# Fitting a helical minibinder to a TPR repeat protein

How can a small helical protein hold a surface where greasy and charged side chains lie side by side? The site here, on a TPR repeat protein from Bacillales, mixes proline, leucine and aromatic rings with lysines and aspartates. A binder must cover nonpolar groups without stripping water from polar ones that then find no partner.

Target sequence: MRWQTTDVDTYQQSKAYVDTILVPLVPVSLDDEMRSKVAMGEYISLITMEMEKQFRGRLLQLPPLMYPSTESEESIGERLSIWVDEFRTHEVKHVIWLTSDPRLKKLEDVAPGLLLWIPHLPVEHLDPNYRTKTIRDQMQQLLPVVMDEWRKEDGLV

Starting 78-residue binder: MEEEEYFKDLDDEEKKQVYESYKRLVEFLVEGILSEDEEEREKAREQMRGVKESFEEDYPEYIEDLKELYDLMKEFAQ

Folding the sequences together gives this model.
């Protein structure tokens, strides 16, 4: 399910089944790294959309959690914990954080939920046909990891 | 430039993930470069040039570690 008004009623009626939240994590830079960070965010957005489409019956996509490129991994990790505490009050069982930022890989063992790190791919150079093939292929690589998370009966516990 | 330092500290497992993901993308483009359709060949080659350029910008210090993949991109980006 998407973060759109048209999905709100369906989500509220389906909370027993839609037990997973997906949060994209995107770095922001306004300096000479801006193009690189914009491209990374665009790639993450495409993967997020495909994950929502694939898992529509169980997954709610939230807006991206953006952070300055200069924010420490420790500070980001603390913010993720605050969000998980909020999600727990709504009986959310699983949280997936999606990122291509290599710095955030350090959070994999310490952040609550599942941190999915994926390599950034330069899909902005691709026409729609190759872009679709690339996104679909990356989804096939992510599917087992997501299914493993869902086999954890307790999730956020 | 500064993007090089952004990806500078990949470990062996992360390098493997980069290799596997780029390899599949490169394979898709090679199929287009070898197609019977001249327009598709030219479009796929131009896209390979862009992919190679982005790899050079994002992973310059790993070109030696991923040399087989990089040489493949160079060959087909001519």
């Amino acid at each position: 399910m998407r973060w759109q008004t048209t999905d709100v009623d369906t989500y509220q009626q389906s909370k027993a089944y839609v037990d997973t939240i997906l949060v994209p994590l995107v770095p922001v830079s306004l300096d000479d790294e801006m193009r690189s960070k914009v491209a990374m965010g665009e790639y993450i957005s495409l993967i997020t959309m495909e994950m929502e489409k694939q898992f529509r019956g169980r997954l709610l996509q939230l807006p991206p959690l953006m952070y300055p490129s200069t924010e420490s991994e420790e500070s980001i990790g603390e913010r993720l914990s605050i969000w998980v505490d909020e999600f727990r009050t709504h009986e959310v069982k699983h949280v997936i954080w999606l990122t291509s930022d290599p710095r955030l890989k350090k959070l994999e063992d310490v952040a609550p939920g599942l941190l999915l790190w994926i390599p950034h791919l330069p899909v902005e150079h691709l026409d729609p046909n190759y872009r679709t093939k690339t996104i679909r292929d990356q989804m096939q690589q992510l599917l087992p990891v997501v299914m493993d998370e869902w086999r954890k009966e307790d999730g956020l516990v | 430039m500064e993007e090089e330092e952004y990806f500078k500290d990949l470990d062996d497992e992360e390098k493997k993930q980069v290799y596997e993901s780029y390899k599949r993308l490169v394979e898709f483009l090679v199929e287009g470069i070898l197609s019977e359709d001249e327009e598709e060949r030219e479009k796929a080659r131009e896209q390979m040039r862009g992919v190679k350029e982005s790899f050079e910008e994002d992973y310059p210090e790993y070109i030696e570690d991923l040399k087989e993949l990089y040489d493949l991109m160079k060959e087909f980006a001519q």

All structures and binding effects here are computed predictions, not experimental findings. Each variant is made from the current lead, the best design so far, and is compared with it. Replacements are always in the binder and carry forward only when a variant becomes the lead.

## 1. Leu25→Tyr

Q: Leu25, in the binder's first helix, packs against target Leu126. Is the Leu25→Tyr variant worse at binding than the starting design?

A: Yes, it is predicted to be far worse. No reliable bound arrangement emerges, so there are no new contacts to interpret. The larger, rigid ring may not fit where leucine does.

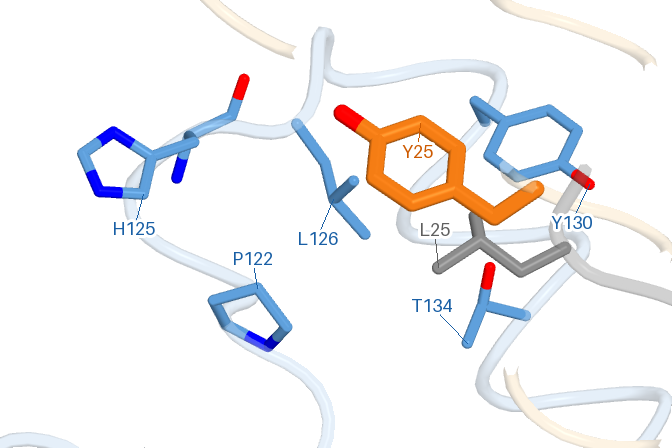
Leu25→Tyr with target Pro122, Leu126 and Tyr130, showing the old side chain in gray, the new in orange and the target's residues in blue. Each close-up shows one of several predicted models, with close polar atoms joined by dashes; the text counts only contacts that most of the models share.

## 2. Glu2→Ala/Tyr6→Glu/Gly32→His

Q: Glu2 has no lasting target contact. In the first helix, Tyr6 rests on target Lys37, Asp101 and Pro102, while Gly32 grazes target Tyr130. Is Glu2→Ala/Tyr6→Glu/Gly32→His likely to strengthen binding?

A: No, the prediction is that it weakens it. His32 packs against target Tyr130, but neither Ala2 nor Glu6 holds the target, and binder Glu40 loses its hydrogen bond to that tyrosine. Removing the Tyr6 ring is a plausible cost, though the replacements cannot be separated.

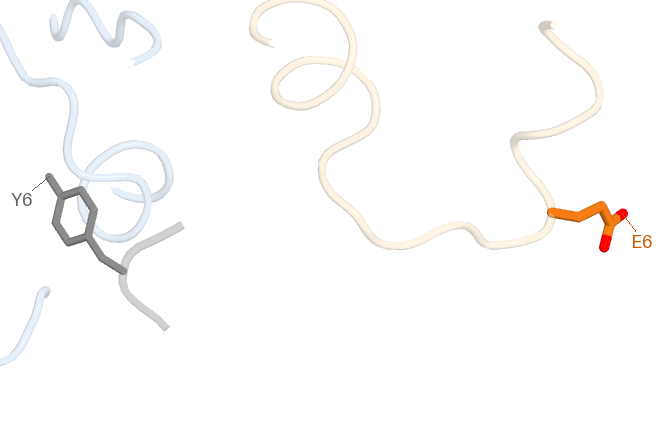
Tyr6→Glu, with the old binder laid onto the new pose and no target residue near enough to draw.

## 3. Ser21→Ala

Q: Ser21, in the first helix, lies against target Pro119 and Leu121 and hydrogen-bonds to target Gln138. Could Ser21→Ala cost the binder some of its grip?

A: No, the predicted grip tightens, and this becomes the current lead. Ala21 keeps the packing without the hydrogen bond. A methyl group probably suits these nonpolar neighbors better than a hydroxyl, and alanine also favors a helix.

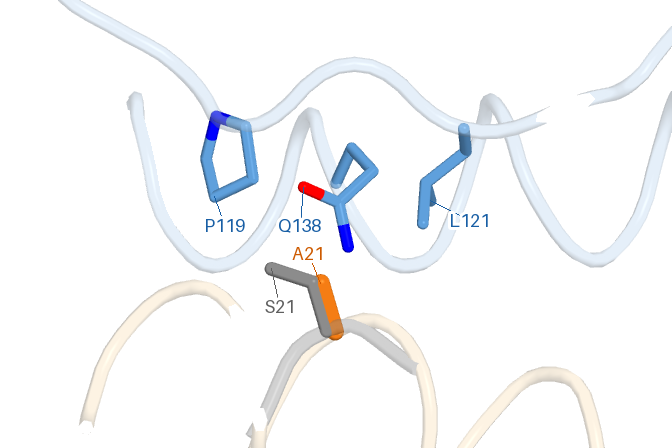
Ser21→Ala with target Pro119, Leu121 and Gln138.

## 4. Glu14→Asn

Q: Glu14, in the first helix, packs against target Lys105 and Trp117. Does the Glu14→Asn variant bind worse than the current lead?

A: Yes, modelled binding is worse. Asn14 touches the same residues, so its contacts do not explain the decline. Asparagine's shorter reach, missing charge or poorer fit to a helix could contribute.

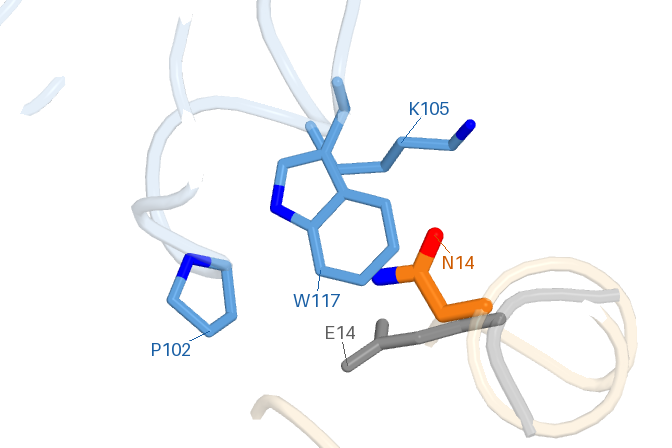
Glu14→Asn with target Pro102, Lys105 and Trp117.

## 5. Gly50→Lys

Q: Gly50, in the second helix, hydrogen-bonds through its backbone to target His125. Is Gly50→Lys likely to strengthen binding?

A: Yes, stronger binding is predicted, and this variant takes the lead. Lys50 packs against target His125, which loses its hydrogen bonds to binder positions 50 and 54. Lysine's long chain probably supplies surface that glycine lacks, and may steady the helix.

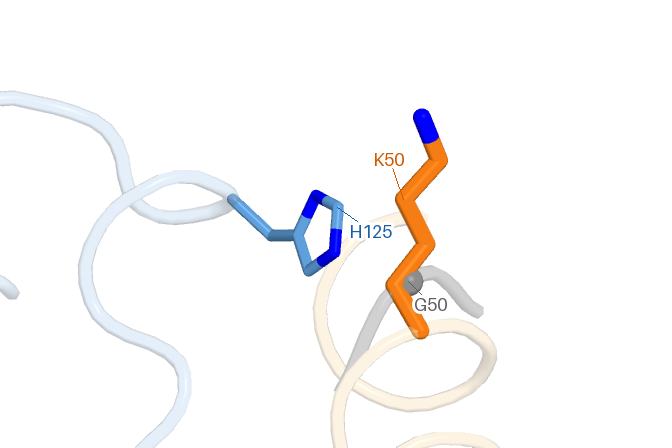
Gly50→Lys with target His125.

## 6. Ser54→Tyr

Q: Ser54, a turn farther along the second helix, sits against target Pro122. Could Ser54→Tyr loosen the binder's grip?

A: Yes, the computed grip loosens greatly. Tyr54 keeps that contact and both packs against and hydrogen-bonds to target His125. However, binder Gln17 loses its hydrogen bonds to target Lys105 and Trp117, suggesting that making room for the ring disturbs the fit elsewhere.

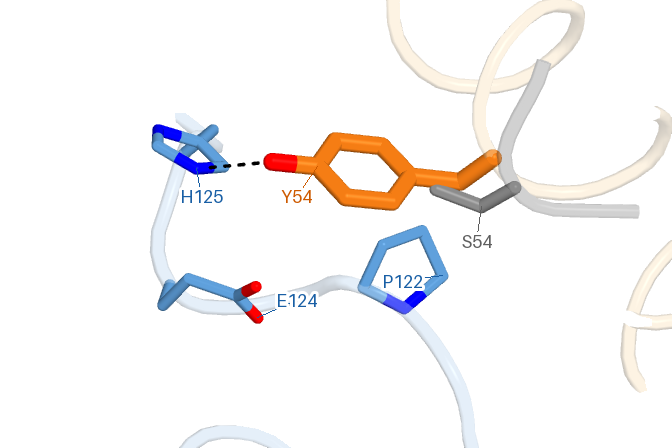
Ser54→Tyr with target Pro122, Glu124 and His125.

## 7. Ser54→Glu

Q: With Ser54 again starting against target Pro122, is the Ser54→Glu variant a poorer binder than the current lead?

A: Yes, it is predicted to be much poorer. Glu54 still touches the proline but comes close to the like charge of target Glu124, and the binder shifts. Repulsion may contribute, but since uncharged tyrosine also fares badly, limited room is the likelier shared cause.

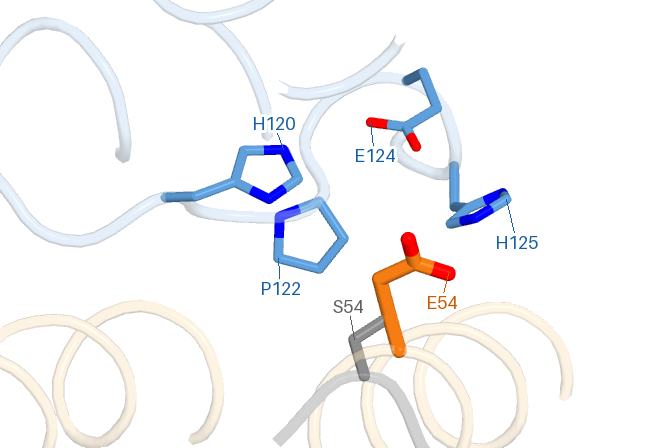
Ser54→Glu with target Pro122, Glu124 and His125.

## 8. Gln47→Met

Q: Gln47, in the second helix, packs against target Leu126, Asp127 and Tyr130, and hydrogen-bonds to the aspartate's side chain and backbone. Is Gln47→Met likely to strengthen binding?

A: No, it is predicted to be about neutral, so the lead stands. Met47 keeps the packing but not the hydrogen bonds. Better nonpolar contact may offset their loss.

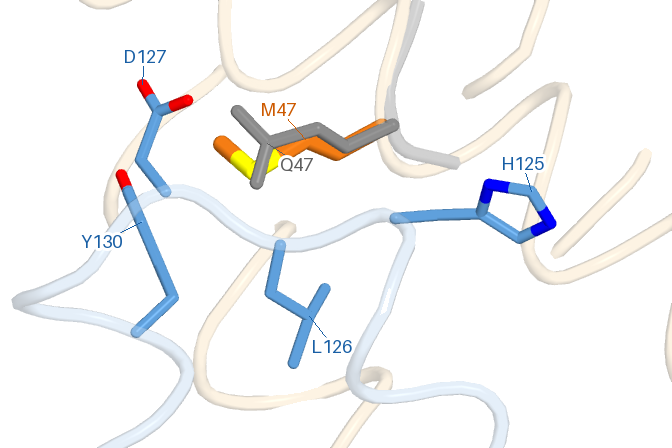
Gln47→Met with target Leu126, Asp127 and Tyr130.

## 9. Glu3→Leu

Q: Glu3, at the start of the first helix, has no lasting target contact. Could Glu3→Leu cost the binder some grip?

A: No, the modelled grip stays much as before, and the lead is unchanged. Leu3 also stays clear of the target, so its greasy side chain presumably has nothing there to cover.

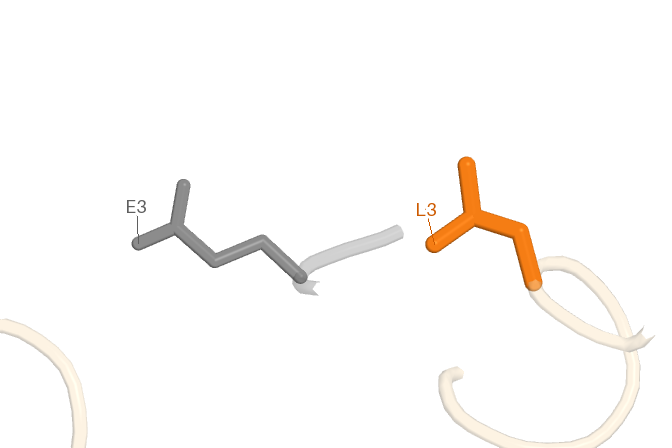
Glu3→Leu, with the old binder laid onto the new pose and no target residue within drawing range.

## 10. Glu42→Lys/Gln47→Met/Ser54→Tyr

Q: In the second helix, Glu42 makes no regular target contact, Gln47 meets target Leu126, Asp127 and Tyr130, and Ser54 meets target Pro122. Is Glu42→Lys/Gln47→Met/Ser54→Tyr worse at binding than the current lead?

A: Yes, the prediction is worse. Lys42 stays off the target, Met47 packs without hydrogen bonds, and Tyr54 touches the proline while binder Val51 loses it. Given the earlier single replacements, Tyr54 is the likeliest cause.

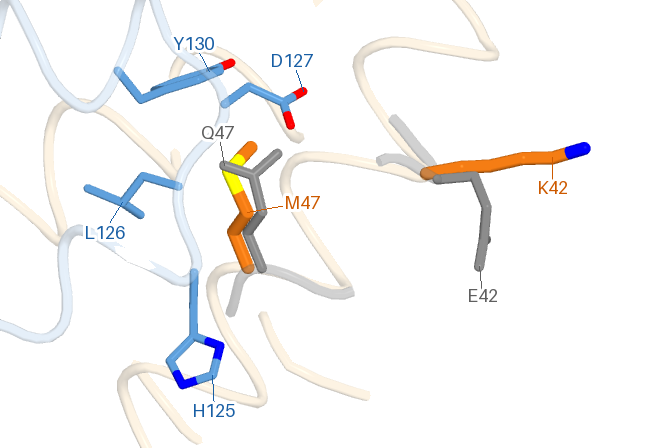
Gln47→Met and Glu42→Lys with target Leu126, Asp127 and Tyr130.

## 11. Tyr22→Glu

Q: Tyr22, in the first helix, covers target Leu121 and Pro122. Is Tyr22→Glu likely to strengthen binding?

A: No, it is expected to weaken it greatly. Glu22 touches only the leucine, the binder shifts, and binder Gln17 loses its hold on target Lys105, Trp117 and Pro119. A charged group is probably a poor substitute for a ring on this nonpolar patch.

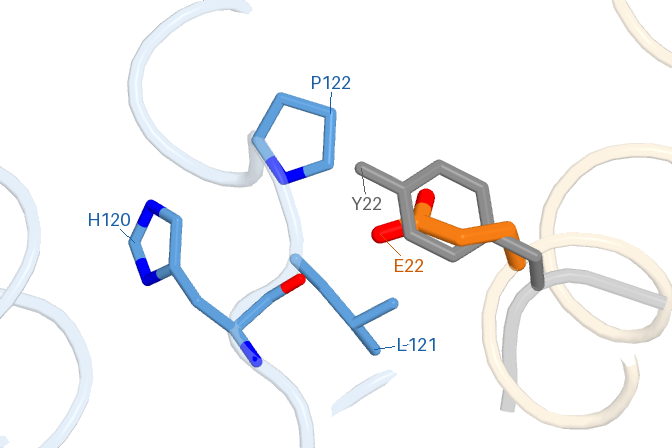
Tyr22→Glu with target His120, Leu121 and Pro122.

## 12. Glu14→Met/Gln17→Leu/Gln47→Met

Q: Glu14 rests on target Lys105 and Trp117. Gln17, a turn away, packs against target Trp117 and Pro119 and hydrogen-bonds to target Lys105 and the tryptophan's backbone. Gln47 meets target Leu126, Asp127 and Tyr130. Could Glu14→Met/Gln17→Leu/Gln47→Met loosen the grip?

A: No, the computed grip tightens, giving a new lead. Met14 adds contact with target Pro102, while Leu17 and Met47 keep the packing without hydrogen bonds. Binder Tyr6 gains a hydrogen bond to target Asp109, and binder Glu31 a salt bridge to target Lys133. Since Met47 alone is about neutral, nonpolar cover around the tryptophan plausibly helps, but neither Met14 nor Leu17 can be credited individually.

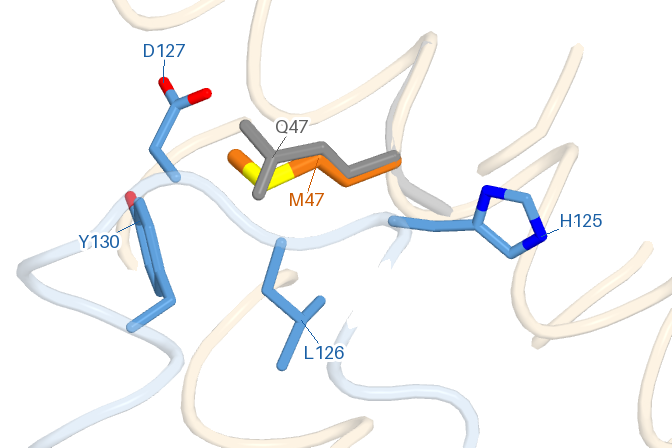
Gln47→Met with target His125, Leu126, Asp127 and Tyr130.

## 13. Val18→Pro

Q: Val18, midway along the first helix, packs against target Pro119. Does the Val18→Pro variant bind worse than the current lead?

A: Yes, far worse in the prediction. The binder shifts, Pro18 meets target Trp117 instead, and binder Tyr6 and Leu10 lose target Asp109 and Lys105, respectively. Proline cannot donate a backbone hydrogen bond and probably distorts the helix.

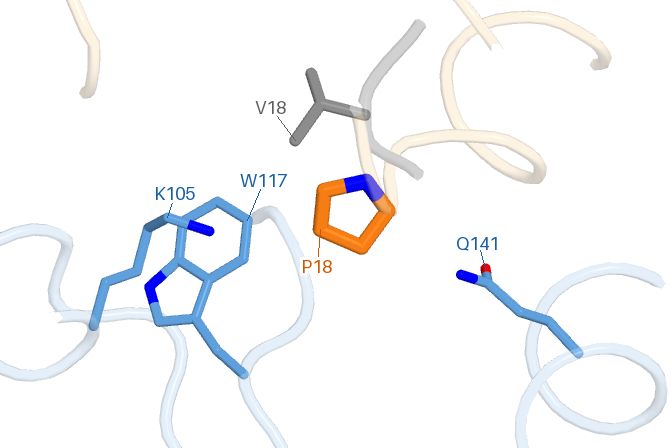
Val18→Pro with target Lys105, Trp117 and Gln141, the old binder laid onto the new pose.

## 14. Asp12→Gly/Tyr22→Phe/Phe28→Asp

Q: In the first helix, Asp12 has no lasting target contact, Tyr22 covers target Leu121 and Pro122, and Phe28 lies on target Lys133, Thr134 and Asp137. Is Asp12→Gly/Tyr22→Phe/Phe28→Asp likely to strengthen binding?

A: No, predicted binding is about the same, and the lead stays. Gly12 makes no contact, and Phe22 keeps only the leucine. Asp28 touches target Tyr130 and forms a salt bridge with target Lys133, but nears the like charge of target Asp137, which loses its salt bridge to binder Arg24. Gains and losses may cancel.

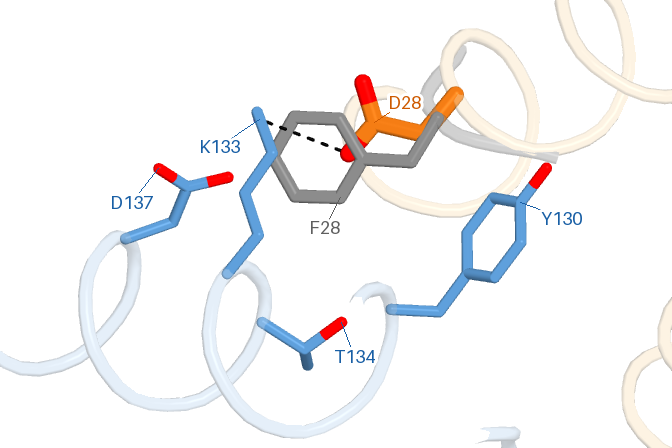
Phe28→Asp with target Tyr130, Lys133, Thr134 and Asp137.

## 15. Leu25→Phe

Q: Leu25 still packs against target Leu126. Could Leu25→Phe cost the binder some grip?

A: Yes, the modelled grip loosens greatly. Phe25 adds contacts with target Leu121, Pro122 and Thr134, but binder Tyr6 and Leu10 lose target Asp109 and Lys105. As with tyrosine, the ring seems too bulky, perhaps levering the helix out of place.

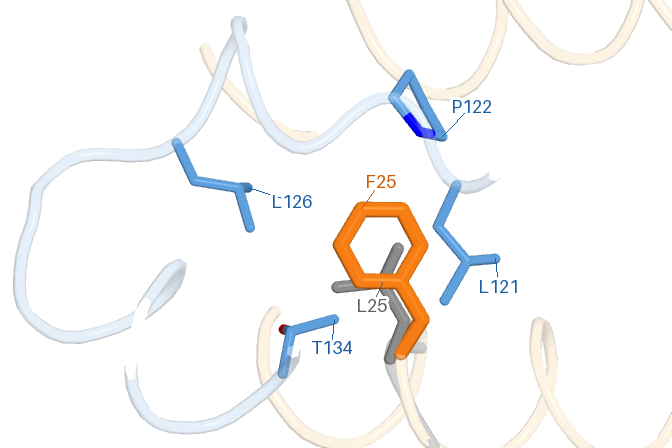
Leu25→Phe with target Leu121, Pro122, Leu126 and Thr134.

## 16. Tyr22→Lys/Glu31→Gln/Met47→Ser

Q: Tyr22 covers target Leu121 and Pro122, Glu31 pairs with target Lys133, and Met47 packs against target Leu126, Asp127 and Tyr130. Is Tyr22→Lys/Glu31→Gln/Met47→Ser worse at binding than the current lead?

A: Yes, it is predicted to be much worse. Lys22 only brushes target Leu121, and Gln31 loses the salt bridge. Ser47 hydrogen-bonds to target Asp127's backbone but packs only against target Leu126. Any of these could contribute, though a charge at position 22 echoes the glutamate result.

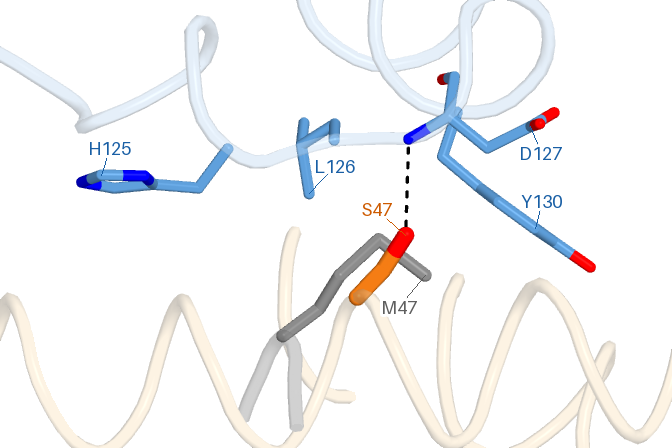
Met47→Ser with target Leu126, Asp127 and Tyr130.

## 17. Leu10→Phe/Met47→Tyr/Ser54→Ile

Q: Leu10, in the first helix, touches target Lys105 and Lys106. Met47 meets target Leu126, Asp127 and Tyr130, and Ser54 meets target Pro122. Is Leu10→Phe/Met47→Tyr/Ser54→Ile likely to strengthen binding?

A: No, a large weakening is predicted. Phe10 adds target Glu108 and Asp109, Tyr47 adds target His125 and a hydrogen bond to target Asp127's backbone, and Ile54 keeps the proline. Yet binder Leu25 and Val51 lose their packing. The combined bulk may prevent close seating, though no single replacement can be blamed.

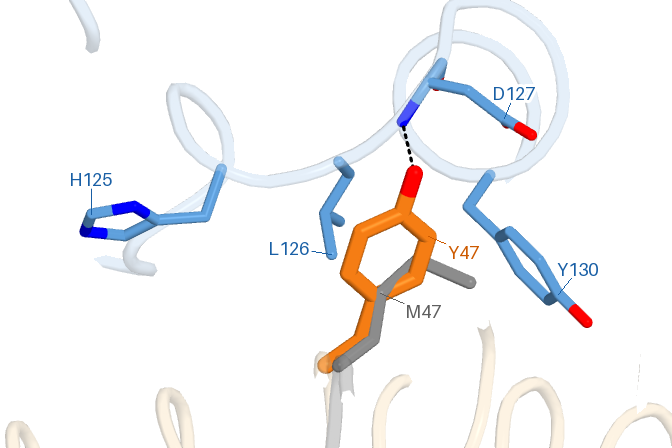
Met47→Tyr with target His125, Leu126, Asp127 and Tyr130.

## What this target asks of a binder

The best design is variant 12, which carries Glu14→Met/Gln17→Leu/Ser21→Ala/Gln47→Met/Gly50→Lys. It is predicted to bind far better than the starting design, with a confidently modelled interface.

Final sequence: MEEEEYFKDLDDEMKKLVYEAYKRLVEFLVEGILSEDEEEREKAREMMRKVKESFEEDYPEYIEDLKELYDLMKEFAQ

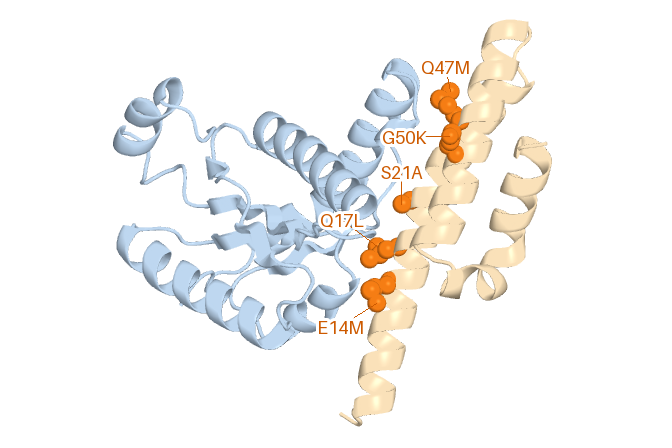
The final complex, with the target in pale blue, the binder in pale orange and side chains that differ from the start as orange spheres.

The predictions favor a nonpolar face on the binder's first helix, laid along target Trp117, Pro119, Leu121, Pro122 and Leu126. It uses Met14 and Leu17 (tested only together), Val18, a small Ala21, an aromatic ring at 22 and leucine at 25. On the second helix, they favor lysine over glycine at 50, against target His125, and a small serine at 54, beside target Pro122. Either glutamine or methionine serves at 47, over target Leu126 and Tyr130.

Around this core, binder Glu13, Arg24, Glu31 and Lys43 form salt bridges with target Lys105, Asp137, Lys133 and Asp127, respectively, though none is tested alone.

The predictions disfavor rings at binder position 25, larger side chains at 54, charge at 22, proline at 18 and asparagine at 14. Extra contacts from a bulky side chain tend to cost contacts elsewhere, so close nonpolar fit appears to matter more than added bulk or keeping every hydrogen bond.